User: The target is a DUF3006 domain-containing protein from Bacillales, possibly just one domain of it, and the binder is an antibody Fv. Where is the site?

Target: MNSNKYTLDRFEDGKAVFLSKEDESKQVLLDDKIVSDLSEGDIVKLHVDPEGKWAVQCKLEDETAERKKEVNDLIEKLKNK

Starting Fv: VH: EVQLVESGGGLVQPGGSLRLSCAASGFNFSDYAISWVRQAPGKGLEWVASIIIPVNYTDYADSVKGRFTISADTSKNTAYLQMNSLRAEDTAVYYCARMSLSFLRADLWGQGTLVTVSS VL: DIQMTQSPSSLSASVGDRVTITCRASQDIDSYLAWYQQKPGKAPKLLIYSASRLYSGVPSRFSGSGSGTDFTLTISSLQPEDFATYYCQQLYNSSGTFGQGTKVEIK

In silico complex, binder last:
């Protein structure tokens, strides 16, 4: 079935930019005020609502937590010159 | 809007001091690293100093070690570069850049502030 | 410190040409390399990160490749707006060192 998993790539110009985990050439832009509780690197499911607009379906807490561990490992790597 | 704004540049004599500021807006400063990168007139980009804010880890280029200090004040969403014992070779445009720790890239840059060290 | 060596230092090319710029690291940096474009009087702009990942909003004519010590930025069909200086940066460690830059001039 189609994957609707996205990673929050960044905030820019009042938008949150989400990139598809399956195909990073696919992006979705949401107003950053709508997703102010999200942070860069968070993994979410997006969907198209009944009005035809993209929206956050849910935050994938387990995958986001695993990604956070990976980021902590990267931080430790940066410190090891 | 998401941005970085440098300030504090100017003309200073050799041996003098300046403090540069890098004010961040539109994002949570505490989850990133901030780098100072300078560019002398007509020259390339030179990394100067970095602070990995979540762990308060700092690093410096050998050319500035002992003279420059990078710091961050998360309550003011601002990073600083204290520059002491300035030399003519420190003359440059100083940029601050946000480094994403999630993706390891410098994806947001300020406009730069000019520091001129001259007699 | 990790040294980053770019080549060539400068090049001239015509609109529509394929342009290749290389960056060599003094040690294995895995894929922790970014490419930037800088135009005169402006701050650098991110093009490529993690050696080969296109930053969103960057034209698809830009691509990056390589891992370990040897990296390449390719512009598949040079456009007039691509006249700029290009830099690589290692992000393997906190020192974040840059290559010396490659100036691309349009004939």
């Amino acid at each position: 079935m189609n994957s609707n998993k996205y990673t929050l790539d960044r905030f820019e110009d009042g938008k949150a930019v989400f990139l598809s985990k399956e195909d990073e050439s696919k992006q979705v832009l949401l107003d950053d005020k709508i997703v102010s509780d999200l942070s860069e690197g968070d993994i979410v499911k997006l969907h198209v609502d009944p009005e035809g607009k993209w929206a956050v379906q849910c935050k994938l807490e387990d995958e986001t937590a695993e990604r956070k561990k990976e980021v902590n490992d990267l931080i430790e790597k940066l410190k090891n010159k | 809007e998401v941005q970085l704004v440098e300030s504090g540049g100017g003309l200073v004599q050799p041996g003098g001091s300046l403090r540069l500021s890098c004010a961040a807006s539109g994002f949570n400063f505490s989850d990133y690293a901030i780098s100072w990168v300078r560019q002398a007139p007509g020259k390339g980009l030179e990394w100067v100093a970095s602070i990995i804010i979540p762990v308060n880890y700092t690093d410096y280029a050998d050319s500035v070690k002992g003279r420059f200090t990078i710091s961050a004040d998360t309550s003011k969403n601002t990073a600083y570069l204290q520059m002491n014992s300035l030399r003519a070779e420190d003359t440059a445009v100083y940029y601050c850049a946000r480094m994403s720790l999630s993706f390891l890239r410098a994806d947001l840059w300020g406009q730069g502030t000019l520091v001129t060290v001259s007699s | 410190d990790i040294q980053m060596t770019q080549s060539p230092s400068s090049l001239s090319a015509s609109v529509g040409d394929r342009v290749t710029i290389t960056c060599r690291a003094s040690q294995d940096i895995d894929s922790y390399l970014a490419w930037y474009q800088q135009k005169p009087g402006k701050a650098p702009k991110l093009l490529i990160y993690s050696a080969s990942r296109l930053y969103s909003g960057v034209p698809s004519r830009f691509s990056g490749s390589g891992s370990g010590t040897d990296f390449t930025l390719t512009i598949s069909s040079l456009q007039p707006e691509d006249f700029a200086t290009y830099y690589c940066q290692q992000l393997y460690n906190s020192s974040g060192t840059f290559g010396q830059g490659t100036k691309v001039e349009i004939k």

Advisor: One part is a strand-and-loop surface rich in charges, including Asp9, Arg10, Glu24 and Glu40. The other is a helical stretch near the C-terminus, where Leu74, Ile75 and Leu78 lie among lysines. Target residues have no prefix, while H: and L: mark the antibody's heavy and light chains, each numbered sequentially. Every structure and outcome here is computed, with no affinity measured.

User: Is H:p.Ile52Glu + H:p.Leu104Trp predicted to gain affinity over the starting design?

Advisor: No, predicted affinity drops sharply. H:Ile52 in CDR-H2 and H:Leu104 in CDR-H3 both rest on Leu78, and H:Leu104 also meets Leu74. The variant cannot be placed reliably on the target. A charge or a bulky ring could each disrupt this hydrophobic patch, but the pair doesn't separate them.

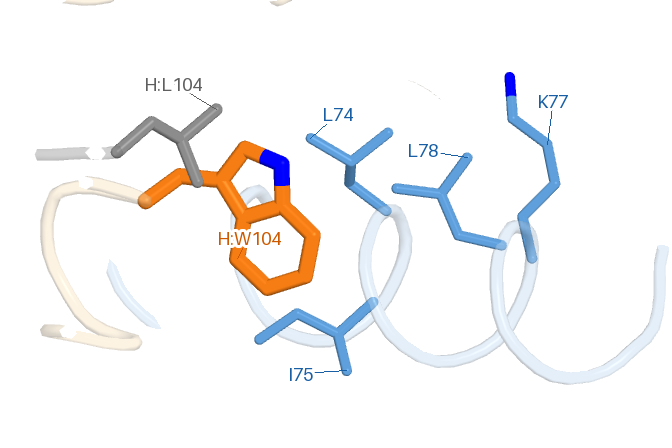
H:p.Leu104Trp near Leu74, Ile75 and Leu78, with the old side chain gray, the new one orange and target residues blue. Each close-up shows one of several predicted models, with close polar atoms joined by dashes; the description keeps to bonds found in a majority of the models.

User: Does H:p.Phe103Ile lose or gain predicted affinity?

Advisor: It loses a great deal in the model. The H:Phe103 ring in CDR-H3 lies against Asp9 and Glu40, whereas isoleucine only grazes Asp9 and Arg67. L:Ser56 also loses a backbone hydrogen bond to Arg10. A broad, flat ring probably covers this surface better than a branched chain.

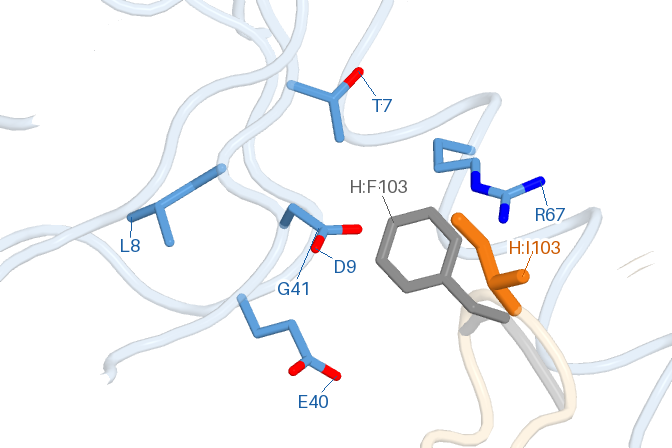
H:p.Phe103Ile near Asp9, Glu40 and Arg67.

User: Determine whether predicted binding rises after L:p.Arg53Thr.

Advisor: Yes, it rises in the model, and this becomes the current lead. The CDR-L2 position trades a salt bridge with Glu24 for simple packing against it. H:Phe103 shifts from Glu40 to Leu19 and Glu24, while H:Ser100 lets go of Glu40 and H:Leu104 of Leu74. Exposed salt bridges often contribute little, and the shorter side chain may let CDR-H3 settle differently.

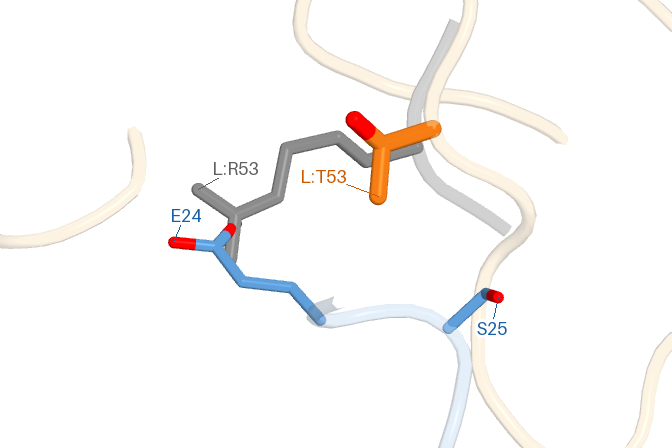
L:p.Arg53Thr beside Glu24 and Ser25.

User: Does L:p.Ser56Lys + L:p.Leu91Met make the modelled binder less effective?

Advisor: Yes, it is predicted to be less effective. L:Ser56 in CDR-L2 hydrogen-bonds to Arg10 and Gln27. Lysine keeps only packing on Gln27 and brings a positive charge near Arg10. In CDR-L3, leucine and methionine alike just brush Lys77 and Leu78. Repulsion is a plausible cause, though neither mutation is isolated.

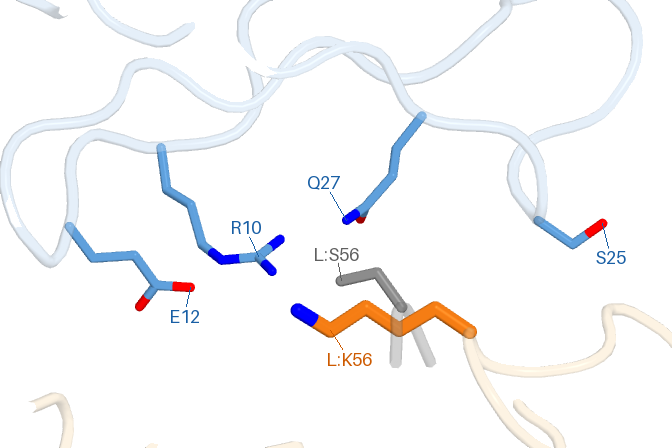
L:p.Ser56Lys near Arg10 and Gln27.

User: Is H:p.Gly26Ser a predicted gain-of-affinity mutation?

Advisor: No, it reduces predicted affinity. Neither residue at this CDR-H1 position holds a stable contact with the target. H:Phe103 moves from Leu19 and Glu24 back to Glu40, but nothing local explains the loss.

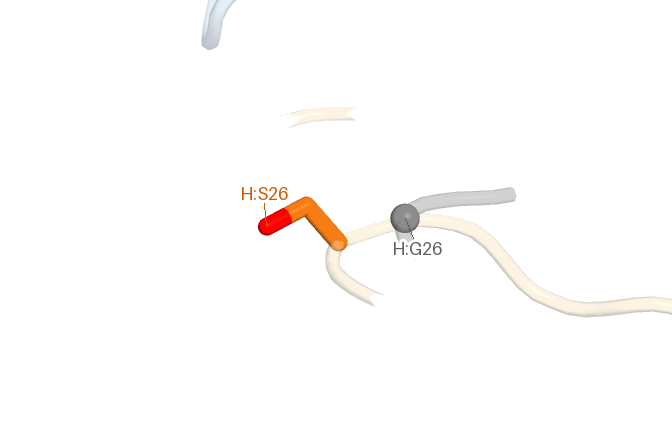
H:p.Gly26Ser, with no target residue near enough to draw.

User: Relative to the current lead, does L:p.Asn93Ser lose or gain in the predictions?

Advisor: It loses predicted affinity. L:Asn93 in CDR-L3 lies against the terminal Lys81, while serine only skims Lys77 and Leu78. Nearby L:Ser95 also loses its hydrogen bond to Lys81. Asparagine may support the loop's hold on the target's tail.

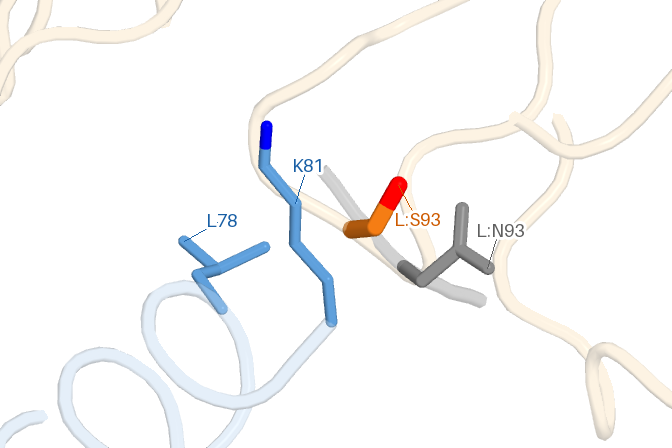
L:p.Asn93Ser near Leu78 and Lys81.

User: Determine whether computed binding rises after H:p.Arg105Asn.

Advisor: No, computed binding falls steeply. H:Arg105 in CDR-H3 forms a salt bridge with Asp9, despite sitting near the positive Arg10. With asparagine, no dependable bound arrangement emerges. Arginine's reach and charge probably anchor the loop on this strand.

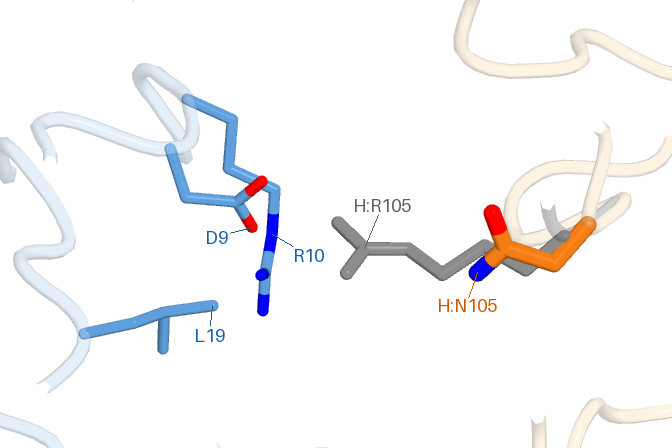
H:p.Arg105Asn, laid onto the earlier design's pose, near Asp9, Arg10 and Leu19.

User: Is H:p.Tyr57Lys + L:p.Ser56Trp expected to make the binder less effective?

Advisor: Yes, far less effective in the prediction. H:Tyr57 in CDR-H2 packs against Lys79 and hydrogen-bonds to its backbone, while L:Ser56 bonds to Arg10 and Gln27. The variant's placement is too uncertain to read contacts. Lysine might repel the lysine-rich tail, or tryptophan might crowd the strands.

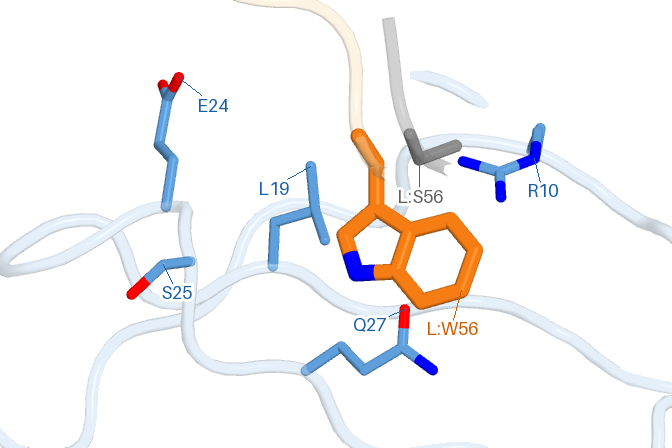
L:p.Ser56Trp near Arg10, Leu19 and Gln27.

User: Does L:p.Thr53Arg + L:p.Asn93Ser count as a predicted gain of affinity?

Advisor: No, predicted affinity is reduced. Arginine restores the Glu24 salt bridge, and H:Phe103 leaves Leu19 and Glu24 for Glu40. Serine this time keeps the contact with Lys81. The result agrees with the earlier rounds favoring threonine and asparagine, but each mutation's share is unknown.

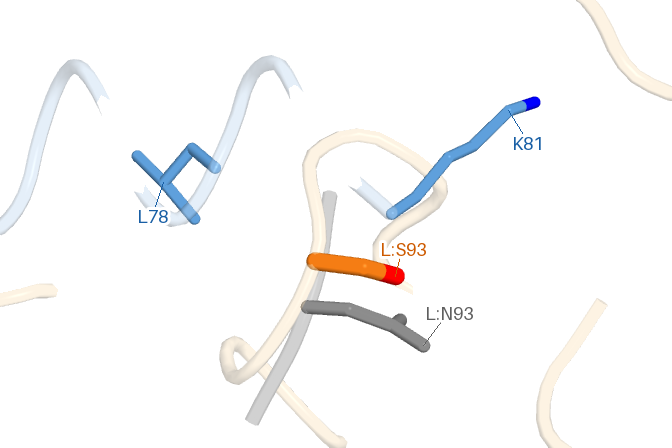
L:p.Asn93Ser beside Leu78 and Lys81.

User: Is affinity predicted to be lost or gained with H:p.Tyr32Trp?

Advisor: Predicted affinity is gained, making this the current lead, with L:Thr53 retained. H:Tyr32 in CDR-H1 hydrogen-bonds to Glu40, whereas tryptophan lies against Arg10, which L:Tyr55 releases. H:Val2 now reaches Glu12 and Asp13, and H:Gly26 forms a backbone-to-backbone hydrogen bond with Asp13. A large aromatic face suits arginine, which may explain the gain.

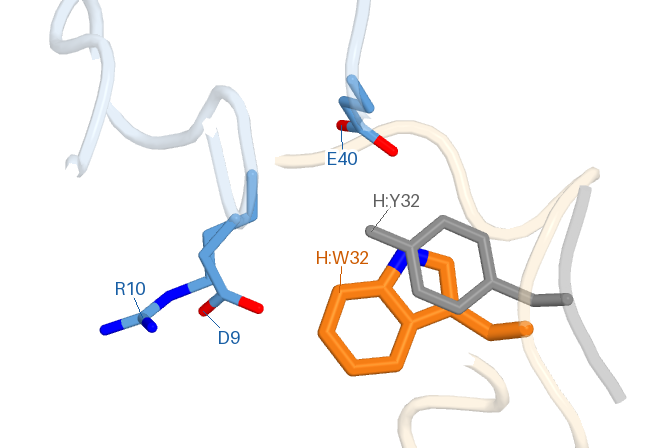
H:p.Tyr32Trp near Asp9, Arg10 and Glu40.

User: Determine whether modelled binding rises after L:p.Ser56Thr.

Advisor: No, it stays about flat in the model, so serine remains. Threonine still packs against Gln27 but moves the hydrogen bond from Gln27 to the Ser25 backbone. Either small hydroxyl side chain seems to fit.

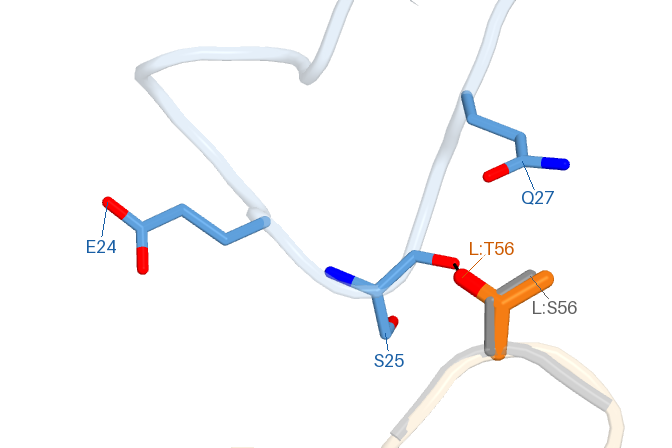
L:p.Ser56Thr near Ser25 and Gln27.

User: Does L:p.Tyr32Gln render the binder less effective in the predictions?

Advisor: No, it is predicted to be about equally effective, and the current lead stands. L:Tyr32 in CDR-L1 rests on Leu74 and Lys77, while glutamine scarcely reaches Leu74. L:Asp30 gains a salt bridge with Lys77, and L:Tyr92 swaps its backbone hydrogen bond to that lysine for packing. These changes may offset one another.

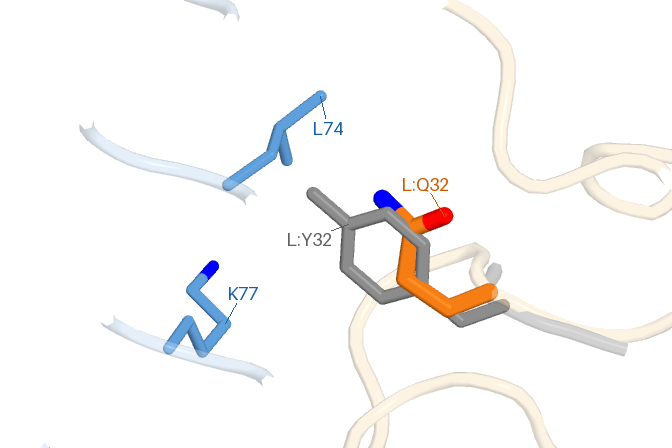
L:p.Tyr32Gln beside Leu74 and Lys77.

User: Is H:p.Tyr57Val + L:p.Tyr32Asp a gain for predicted affinity?

Advisor: No, it greatly reduces predicted affinity. Valine still contacts Lys79, and aspartate replaces packing on Leu74 and Lys77 with a salt bridge to Lys77. L:Ser94 loses its backbone hydrogen bond with Leu78. Since glutamine is tolerated in place of L:Tyr32, the cost may come from the new charge or from losing the H:Tyr57 ring.

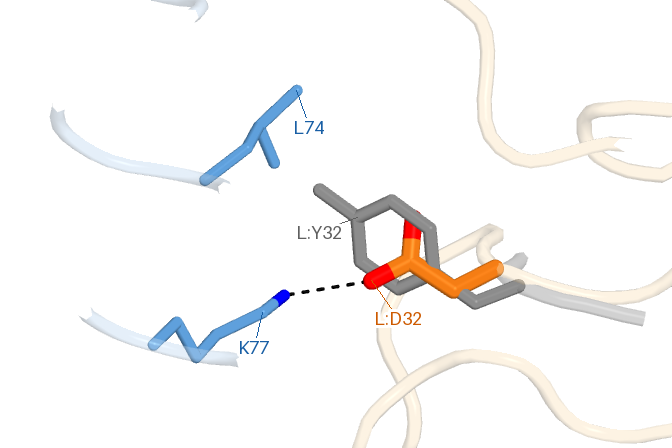
L:p.Tyr32Asp beside Leu74 and Lys77.

User: Does the H:p.Gly26Ser + H:p.Asp31Thr variant lose or gain computed affinity?

Advisor: It gains computed affinity, and both mutations join the current lead. Serine keeps the backbone bond to Asp13 and adds packing there. Also in CDR-H1, threonine replaces an aspartate lying close to the like-charged Glu40 and hydrogen-bonds to that glutamate. Relieved repulsion is a likely contributor. Serine alone fared worse earlier, but the position had no steady Asp13 contact then, so neither mutation can take sole credit.

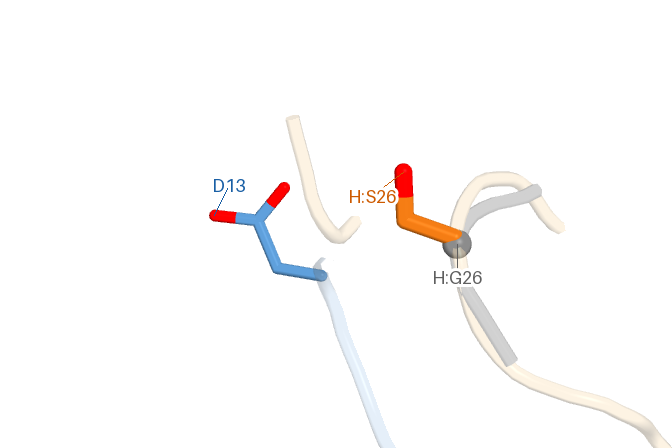
H:p.Gly26Ser beside Asp13.

User: Determine whether expected binding rises after H:p.Leu101Arg.

Advisor: No, it is expected to fall sharply. H:Leu101 in CDR-H3 sits against Ile75, while arginine turns to Glu40 and forms a salt bridge. H:Ile52, H:Val55 and H:Tyr57 lose contacts with Leu78, Ile75 and the Lys79 backbone, respectively. The new ion pair apparently cannot repay the loosened grip on the helix.

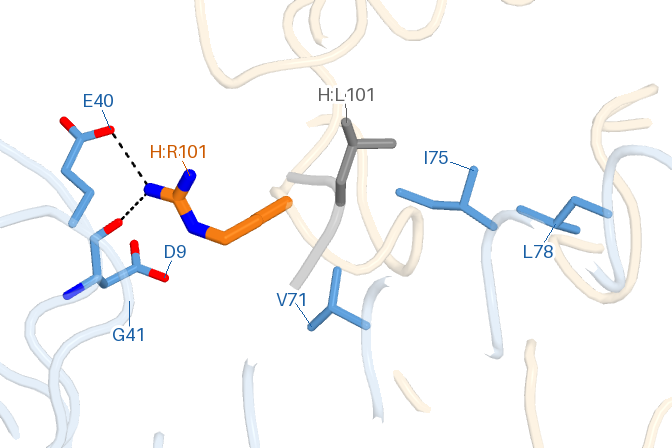
H:p.Leu101Arg near Glu40, Ile75 and Leu78.

User: Does H:p.Leu101Phe + L:p.Tyr49Lys leave the binder less effective, as modelled?

Advisor: Yes, much less effective in the model. Phenylalanine still meets Ile75, and lysine turns the framework tyrosine's hydrogen bond with Glu24 into a salt bridge. These contacts don't account for the drop, and either mutation could be responsible.

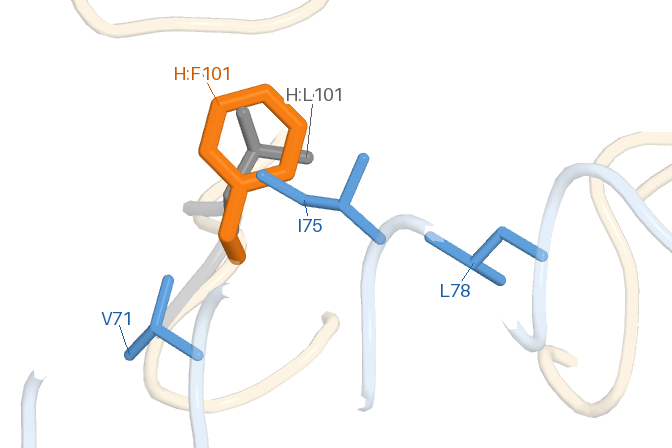
H:p.Leu101Phe near Val71, Ile75 and Leu78.

User: Is H:p.Leu104Ser predicted to be a gain-of-affinity mutation?

Advisor: No, it lowers predicted affinity. Leucine packs against Leu78, whereas serine makes no lasting target contact, and L:Ser94 loses its backbone bond with Leu78. Serine is probably too small and polar for this patch.

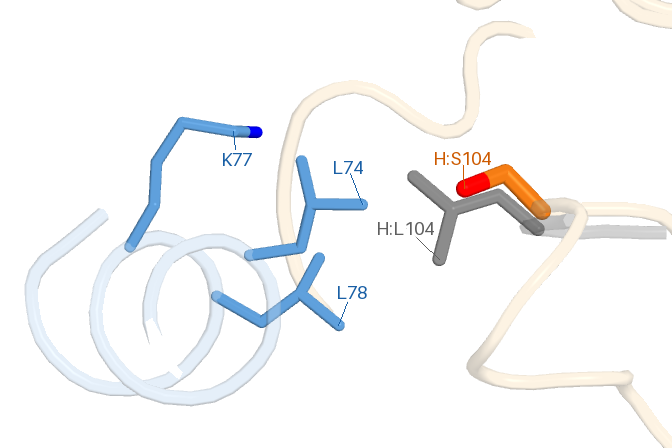
H:p.Leu104Ser near Leu74, Lys77 and Leu78.

User: Which design is best overall?

Advisor: The one carrying L:p.Arg53Thr + H:p.Tyr32Trp + H:p.Gly26Ser + H:p.Asp31Thr. It is predicted to bind far better than the start, with a confidently modelled interface.

Final Fv: VH: EVQLVESGGGLVQPGGSLRLSCAASSFNFSTWAISWVRQAPGKGLEWVASIIIPVNYTDYADSVKGRFTISADTSKNTAYLQMNSLRAEDTAVYYCARMSLSFLRADLWGQGTLVTVSS VL: DIQMTQSPSSLSASVGDRVTITCRASQDIDSYLAWYQQKPGKAPKLLIYSASTLYSGVPSRFSGSGSGTDFTLTISSLQPEDFATYYCQQLYNSSGTFGQGTKVEIK

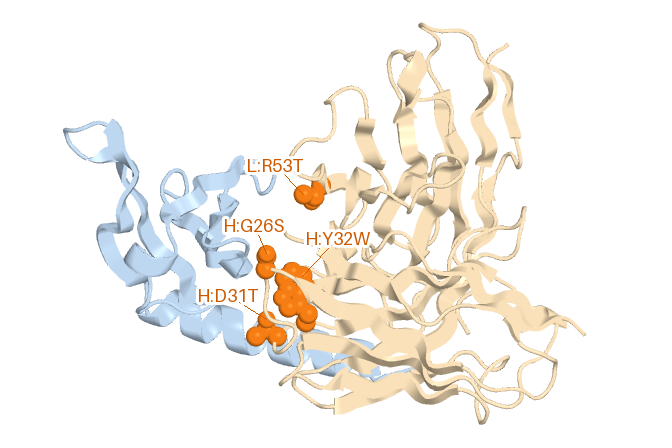
The whole final complex, with the target pale blue, the binder pale orange and side chains that differ from the start as orange spheres.

User: What does this target want from a binder?

Advisor: On the helix, the predictions favor medium-sized hydrophobic side chains: H:Leu101 on Ile75 and H:Leu104 on Leu78, supported by H:Val55 and H:Ile52. They also favor keeping L:Asn93 and, less certainly, H:Tyr57 at Lys79.

On the strands and loops, they favor the H:Arg105 salt bridge to Asp9, the H:Phe103 ring over Asp9, Leu19 and Glu24, and H:Trp32 against Arg10. Small, neutral polar residues suit the edges: L:Thr53, serine or threonine at L:56, and H:Ser26 together with H:Thr31 beside Asp13 and Glu40.

The predictions argue against shrinking the CDR-H3 anchors and, from paired mutations only, against bulk or positive charge at L:56. Above all, avoid trading packing for charge, since every mutation that forms its own new salt bridge here belongs to a variant predicted to bind worse.